Design review of a minibinder against an outer membrane beta-barrel protein

The starting design is a 93-residue minibinder of four helices, modelled against an outer membrane beta-barrel domain-containing protein from a Pseudomonadota bacterium. Nothing here has been measured; every structure and outcome is a prediction.

Starting design: DEYEERFRDFAEAIRKAFRIVLEFAEENDIDEEYAGLLFPVATFVLLSRKFGGSAGPSVIDFLLAALEGSDDKEVKEFAKLLKEFLEKLKEFE

Target: MRVIGLFTLSIFVSTLAYAQADSDSDSDTNSETESQAHELRTKTGKIIRPVEETFVREGSSEHKRDDLSGEILLDALGFSPYATTGLYAGYYVDPNQVFTLRLNKSEVADDDLKVQTLSVGWKSFWANSFFTHIGASARRFDWNWKVSRYDVSTGNYLTPEHLTSEYYTLTADFAIGNQWQLGNFTIGTEWVGITVPISTLGDDSVSGATAQTFSYDLNSARDDVTLSKRAQLIALRFYLGFAF

A model of the two together, with the target as the first chain:
């Protein structure tokens, strides 16, 4: 019954990150730790197999990292703040310290927003698979809101207009997650994190409004820009690829 | 608030993935390292279903193809395990 290791840590980390993200509440997160207690009971006496054969001698991810120099990974999908895919590379300074580089593209459904992100960071392993990732990013925002126009005098809809805004943000990023090695394959995820915009570069005003532009649409576009410049949670980034 | 609801959805997906992986690992007496590998996959699949993205199934298909193409016996055995797990994961739709 010694299967608590990485799963328990992952659950504690996920629960803790959820509590931090959720609010300033009364720290009522104990219900999730009770699920972990049930884990211990459902592991029956079938664990007669030598634990050392499965953990230490054959194929721990920590042990496999001893010989790694780098990794080339695909950021397959993230879900917050924006759906994100891209390339993710790492350089192993030692088995537990990785300098990282990411180049990501994000598109929001509806095609209103495209974001290009370049990130550098430092990934530190604290256990077999658990890591922290601290970094900085430059994000290019390209907004293009397609909005309706209506001519009150004729009662007809006109050709849609486009509101636009283009600017950059610099961010400080922090995330936690788990990464495992399967041979030279790498699979991992960042469960939770935060990205904090520290600077905005360029003119982030909304362009393209005319006399026929509805105030609601213009104000909505401005709100979108404002929200993009606030601290945002990173939720689940799944990645996979090769290490060498 | 929509922001708060999104966090609850993520946390629920992670907790559900953990339950499913542990249940599968117990039923099949799976090594802790392999169970660890299944956890991010389960979380990814559940979130992809929740948000309706079409890219999710393609990523998993790519992963399976890459694993099955490896010459490494351990990798091939994990690919078989992953296929079984994905079938079980469909039961929780």
């Amino acid at each position: 019954m010694r299967v608590i290791g990485l799963f328990t840590l992952s659950i504690f980390v996920s629960t803790l990150a959820y509590a931090q993200a959720d609010s300033d509440s009364d720290s009522d997160t104990n219900s999730e730790t009770e699920s972990q207690a049930h884990e211990l009971r459902t592991k029956t006496g079938k664990i007669i197999r030598p634990v050392e054969e499965t953990f230490v001698r054959e194929g721990s991810s920590e042990h496999k990292r001893d010989d790694l120099s780098g990794e080339i990974l695909l950021d397959a999908l993230g879900f917050s703040p924006y759906a994100t895919t891209g390339l993710y590379a790492g350089y192993y300074v030692d088995p537990n310290q990785v300098f990282t580089l990411r180049l990501n593209k994000s598109e929001v459904a509806d095609d209103d927003l495209k974001v290009q992100t370049l990130s550098v960071g430092w990934k530190s392993f604290w256990a077999n698979s658990f890591f922290t990732h601290i970094g900085a990013s430059a994000r290019r925002f390209d907004w293009n809101w397609k909005v309706s126009r209506y001519d009150v005098s004729t009662g007809n809809y006109l050709t849609p207009e486009h509101l636009t805004s283009e600017y950059y943000t610099l961010t400080a990023d922090f995330a936690i997650g788990n990464q495992w090695q399967l041979g030279n394959f790498t699979i991992g995820t960042e469960w939770v994190g935060i990205t904090v915009p520290i600077s905005t570069l360029g003119d982030d005003s909304v362009s393209g409004a005319t006399a026929q532009t509805f105030s609601y649409d213009l104000n909505s576009a401005r709100d979108d820009v404002t929200l993009s410049k606030r601290a945002q949670l990173i939720a689940l980034r799944f990645y996979l690829g090769f290490a060498f | 608030d929509e922001y708060e609801e999104r966090f609850r959805d993520f946390a629920e997906a992670i907790r559900k993935a953990f339950r499913i992986v542990l249940e599968f690992a117990e039923e099949n007496d799976i090594d802790e390292e392999y169970a660890g590998l299944l956890f991010p996959v389960a979380t990814f699949v559940l979130l992809s279903r929740k948000f309706g993205g079409s890219a999710g199934p393609s990523v998993i298909d790519f992963l399976l193809a890459a694993l099955e193409g490896s010459d490494d016996k351990e990798v091939k055995e994990f690919a078989k395990l992953l296929k079984e797990f994905l079938e079980k994961l469909k039961e929780f739709e």

Binder helices 2 and 3 lie across a largely hydrophobic face of the target's strands, including L77, W180, I187, W191, L236 and F238. Helix 1 reaches target F7, F79 and L233, and helix 4 covers target L182. At the polar edge, binder E33 hydrogen-bonds to target S61 and N128, and binder E74 pairs with target K64. Each mutant is made from and compared with the template, the best design up to that point.

The first replacement is P40L, at a helix 2 proline nestled among target W180, T189, W191 and F238. As long as P40L is included, the binder is predicted to underperform the template. The mutant cannot be placed reliably on the target, but leucine may be too bulky for the space between those aromatic rings.

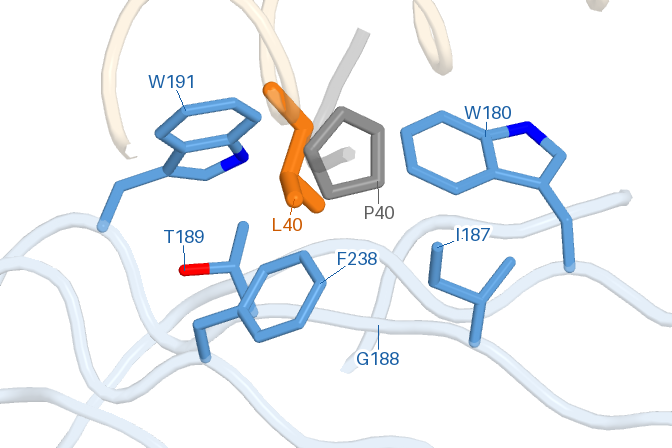
P40L near target W180, T189, W191 and F238, with the old side chain gray, the new one orange and target residues blue. In every panel, a dashed line is a polar contact in that particular model; only those that persist from model to model count as bonds in the text.

In F7W/E32Y/T43Y, the original binder F7 rests on target L233, E32 grazes the target's N-terminal segment, and T43 meets target W191 and L236. In silico, the combination should lower affinity. No dependable pose emerges. Larger aromatics could crowd the interface, although the loss cannot be assigned to any one replacement.

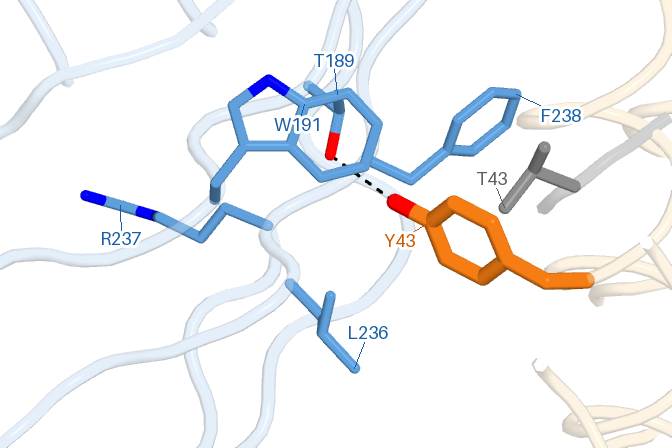
T43Y with target T189, W191, L236 and F238.

E33D shortens the binder glutamate that lies against target S60 and hydrogen-bonds to S61 and N128. It renders the binder less potent at binding in the prediction, and leaves its placement uncertain. The charge is unchanged, so perhaps the shorter side chain reaches its partners poorly from this template's position.

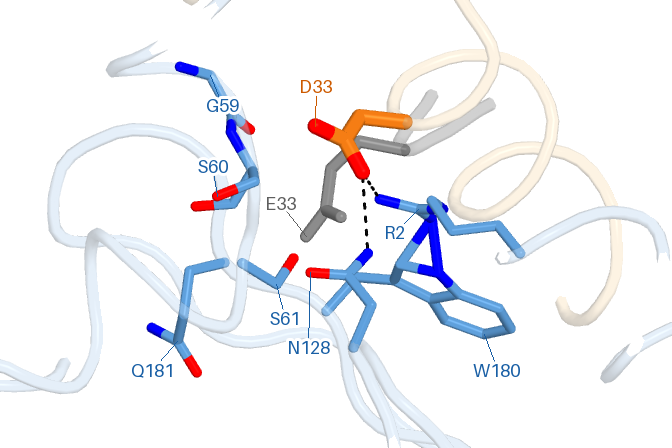
E33D with target S60, S61, N128 and W180.

E74M removes the helix 4 carboxylate that forms a salt bridge with target K64, on a side chain that also touches target L182. It is this mutant whose binding is assessed next, and the computed binding is far weaker than the template's. There is no trustworthy pose, but methionine cannot pair with lysine, which is a likely cost.

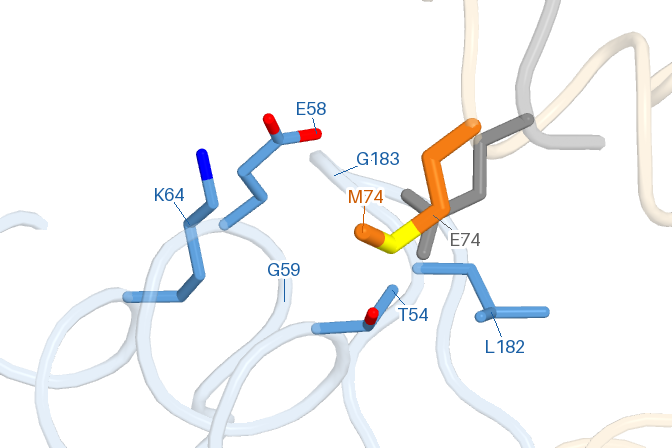
E74M with target K64, L182 and G183.

A change is then made at binder E32, which only brushes target R2, V3, L6 and F7: the replacement E32I. The predicted outcome for binding is a steep decline. The mutant has no well-defined placement, and the glutamate's faint contacts do not explain so large an effect.

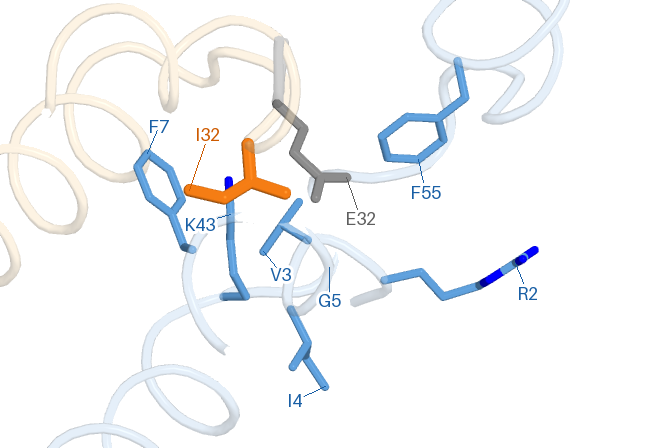
E32I laid onto the earlier design's pose, with target R2, V3, I4 and F7.

F44L trims a helix 2 phenylalanine that sits against target L77 and F238. With F44L included, the binder is expected to outbind the template, and this mutant takes over that role. Leucine keeps both partners, while the binder shifts and its I14 leaves target W191. A smaller hydrophobic side chain may let helix 2 settle more comfortably on the strands.

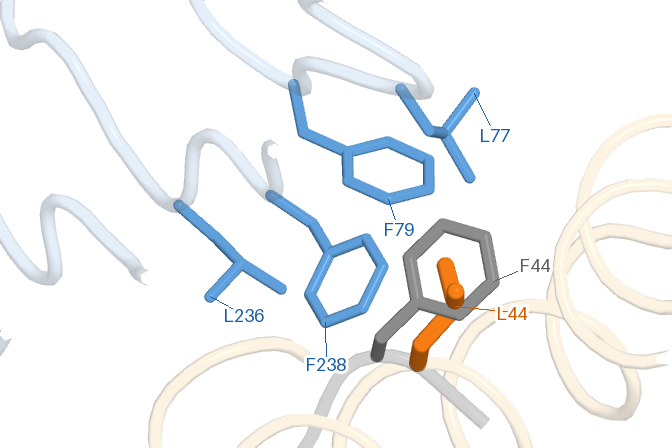
F44L with target L77, F79, L236 and F238.

E33K/F51W/E74R reverses the charges of the binder glutamates that engage target S61, N128 and K64, and enlarges binder F51, which skims target F79. In silico, this set should lower affinity sharply. No reliable complex is available to inspect. Arginine could repel target K64 and lysine could disrupt the hydrogen bonds at S61, but the individual effects are not separated.

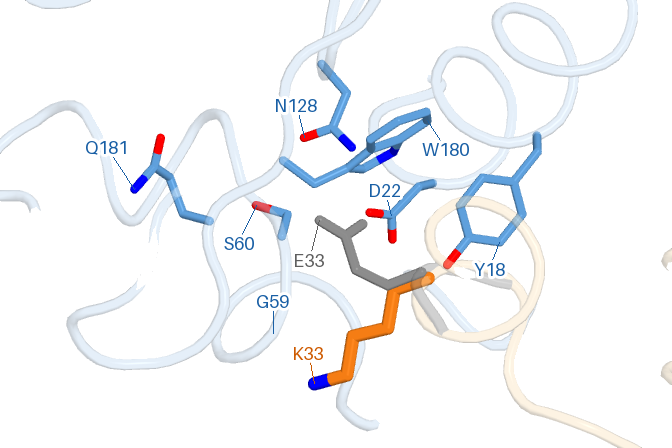
E33K laid onto the earlier design's pose, with target G59, S60, N128 and W180.

L47K puts a charge in place of the helix 2 leucine that contacts target F79 and L236. It renders the binder much less potent in modelled binding. The pose is unresolved; a plausible reason is the cost of stripping water from lysine against hydrophobic residues that offer it no partner.

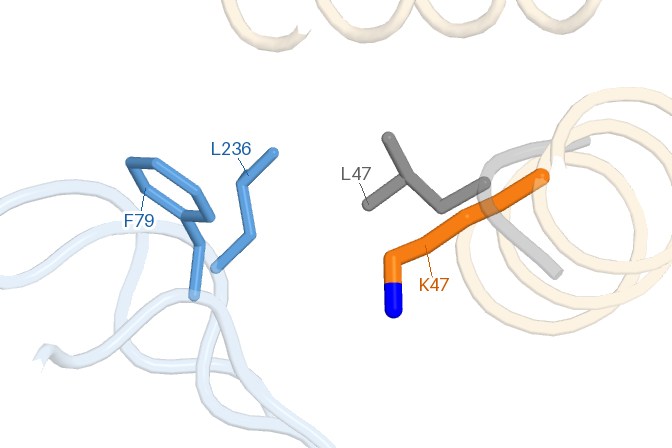
L47K with target F79 and L236.

In F7L/F18A/L37M, the old binder F7 touches target L233, F18 now only grazes target S14, and L37 lies on target W180, L182 and I187. This mutant's predicted binding is stronger than the template's, and all three replacements are carried forward. L7 keeps target L233, A18 has no persistent contact, and M37 rests on target W180 and L182. In the shifted pose, target F185 meets binder L63 instead of V75, and binder E32 comes near the like-charged target D22. These contacts give no clear reason for the gain, and no single replacement can take the credit.

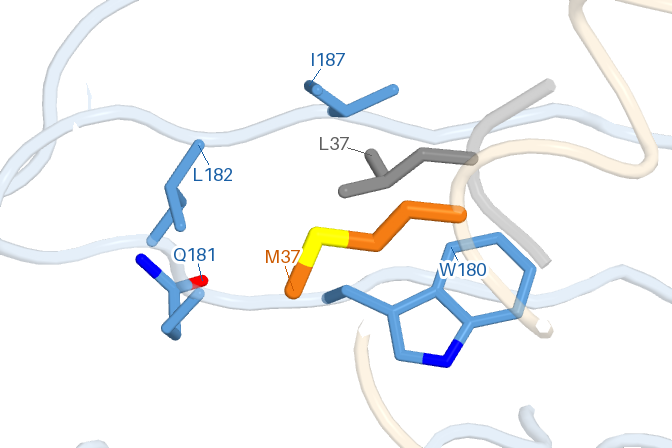
L37M with target W180, Q181, L182 and I187.

The next change, F10Y, adds a hydroxyl to a helix 1 ring that leans on target L236. The computed outcome for binding is an improvement, making this the template. Y10 lies against target A235 and L236 and hydrogen-bonds to the backbone of W191 and L236. The binder also moves, bringing its D29 onto target T44 and its E32 away from target D22. Tyrosine probably helps by preserving the ring's packing while adding directional bonds to the target's main chain.

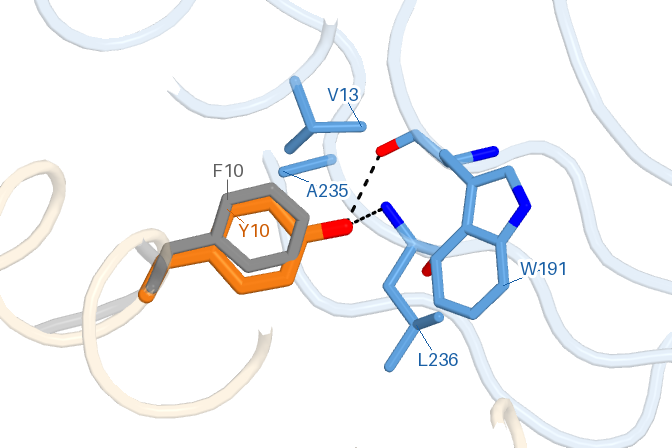
F10Y with the old binder laid onto the new pose, beside target W191, A235 and L236.

E32V replaces a binder glutamate that has no lasting target contact in this template. As long as it carries E32V, the binder is predicted to fall far short of the template. Valine finds no stable partner either, but the pose shifts: binder E33 loses its hydrogen bonds to target S61, and binder D29 leaves target T44. The damage therefore appears to be indirect.

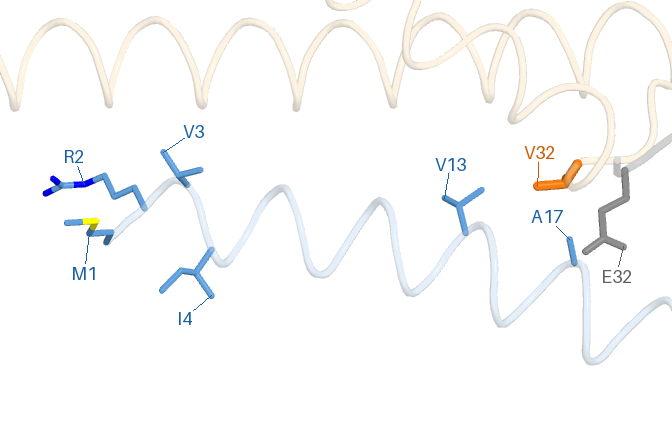
E32V with target M1, R2, V3 and I4.

E32Y puts an aromatic ring at the same unengaged position, this time on its own. In silico, it should greatly lower affinity. Tyrosine makes no steady contact, and the same links to target S61 and T44 disappear, although binder E33 now leans on target N128. Since isoleucine, valine and tyrosine all fare badly, losing the glutamate probably matters more than the shape of its substitute.

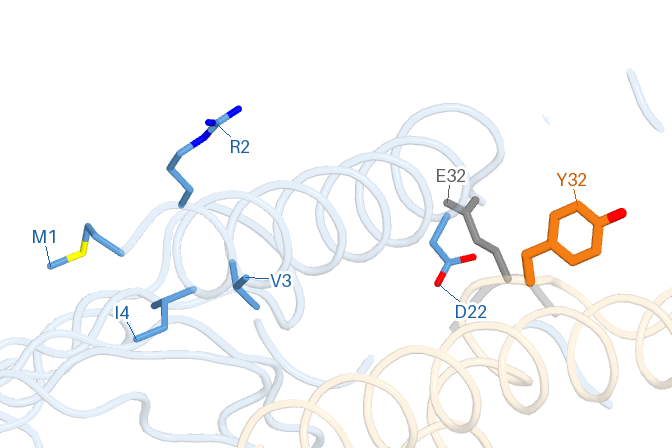
E32Y with target M1, R2, V3, I4 and D22.

E74L replaces the binder glutamate that pairs with target K64, touches L182 and, in this template, hydrogen-bonds to the backbone of G183. The replacement is predicted to render the binder less potent at binding. Leucine only just reaches target L182, and binder D29 slips off target T44 as the pose moves. As with methionine, a hydrophobic side chain seems unable to make up for the carboxylate's polar bonds.

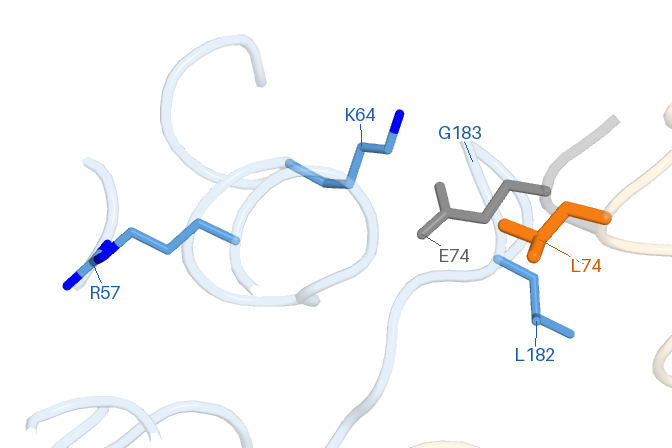
E74L with target R57, K64, L182 and G183.

L67W enlarges a helix 3 leucine that rests on target F185. When this mutant is assessed, its modelled binding is weaker than the template's. Tryptophan reaches target L182 as well as F185, but binder D29, V41 and T43 lose target T44, F238 and W191, respectively. The added bulk may gain local contact at the expense of helix 2's seating.

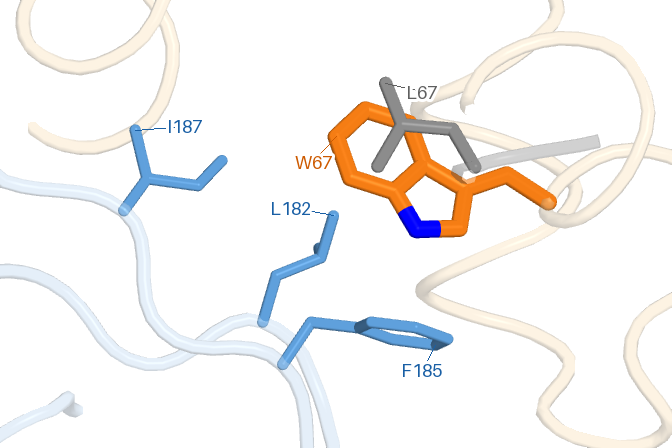
L67W with target L182, F185 and I187.

E33D is now made in the current template, where binder E33 still touches target S60 and hydrogen-bonds to S61 and N128. The predicted outcome for binding is an improvement, and the replacement is kept. Aspartate retains those hydrogen bonds, forms a salt bridge with target R57 and meets W180. As the pose adjusts, binder L44 gains target L236 and binder D29 leaves target T44. The same replacement hurt the starting design, so the intervening changes have probably moved the binder to where a shorter acid fits.

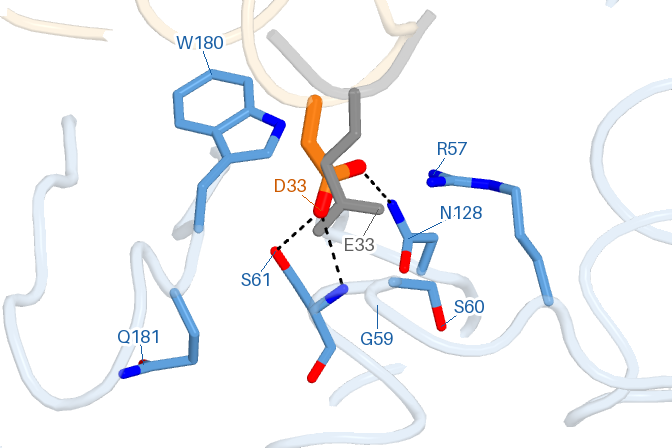
E33D with target R57, S60, S61, N128 and W180.

P40S puts a small polar residue in place of the binder proline, still surrounded by target W180, T189, W191 and F238. With P40S included, the binder is expected to outbind the template, and this replacement is carried forward too. Serine stays against target W180 and hydrogen-bonds to T189, while a shift brings binder T43 and L47 onto target L236. Set beside the leucine result, this suggests a tight site where a small side chain fits and a hydroxyl finds a partner.

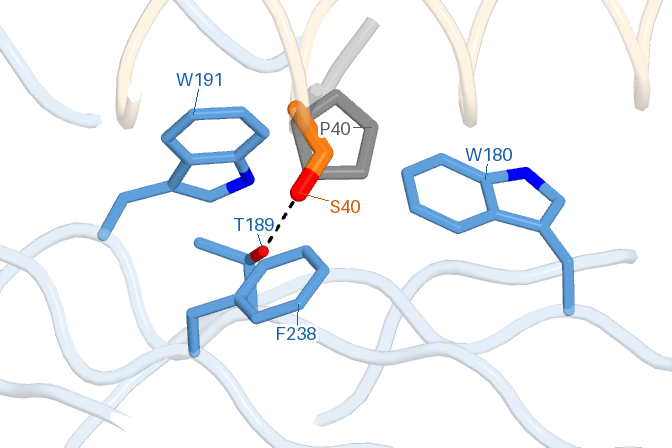
P40S with target W180, T189, W191 and F238.

The best design overall is this mutant, carrying F7L/F10Y/F18A/E33D/L37M/P40S/F44L. It is predicted to bind far better than the starting design, with a confidently modelled interface.

Final design: DEYEERLRDYAEAIRKAARIVLEFAEENDIDEDYAGMLFSVATLVLLSRKFGGSAGPSVIDFLLAALEGSDDKEVKEFAKLLKEFLEKLKEFE

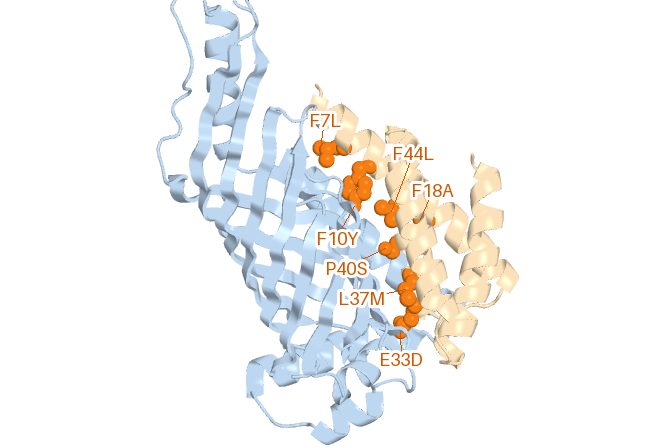
The whole final complex, with the target pale blue, the binder pale orange and side chains that differ from the start as orange spheres.

The predictions favor a binder that lays moderately sized hydrophobic side chains across the target's strands. On helix 2, M37 covers target W180, L182 and I187, F39 and T43 meet target W191, and L44 and L47 share the patch formed by target L77, F79, L236 and F238. Helices 3 and 4 extend that surface over target F185 and L182. Within it, hydroxyls are favored where they have partners: tyrosine at binder position 10 for the backbone of target W191 and L236, and serine at 40 for target T189.

At the polar edge, the predictions favor acids. Binder E74 pairs with target K64, and D33 engages target R57, S61 and N128, though the preferred length at 33 depends on the rest of the design. Binder E32 is worth keeping even when it looks idle, and in the final model it also pairs with target R57. The changes to avoid, on this computed evidence, are removing or reversing those negative charges, putting lysine at binder position 47, and adding bulk at 40 or 67.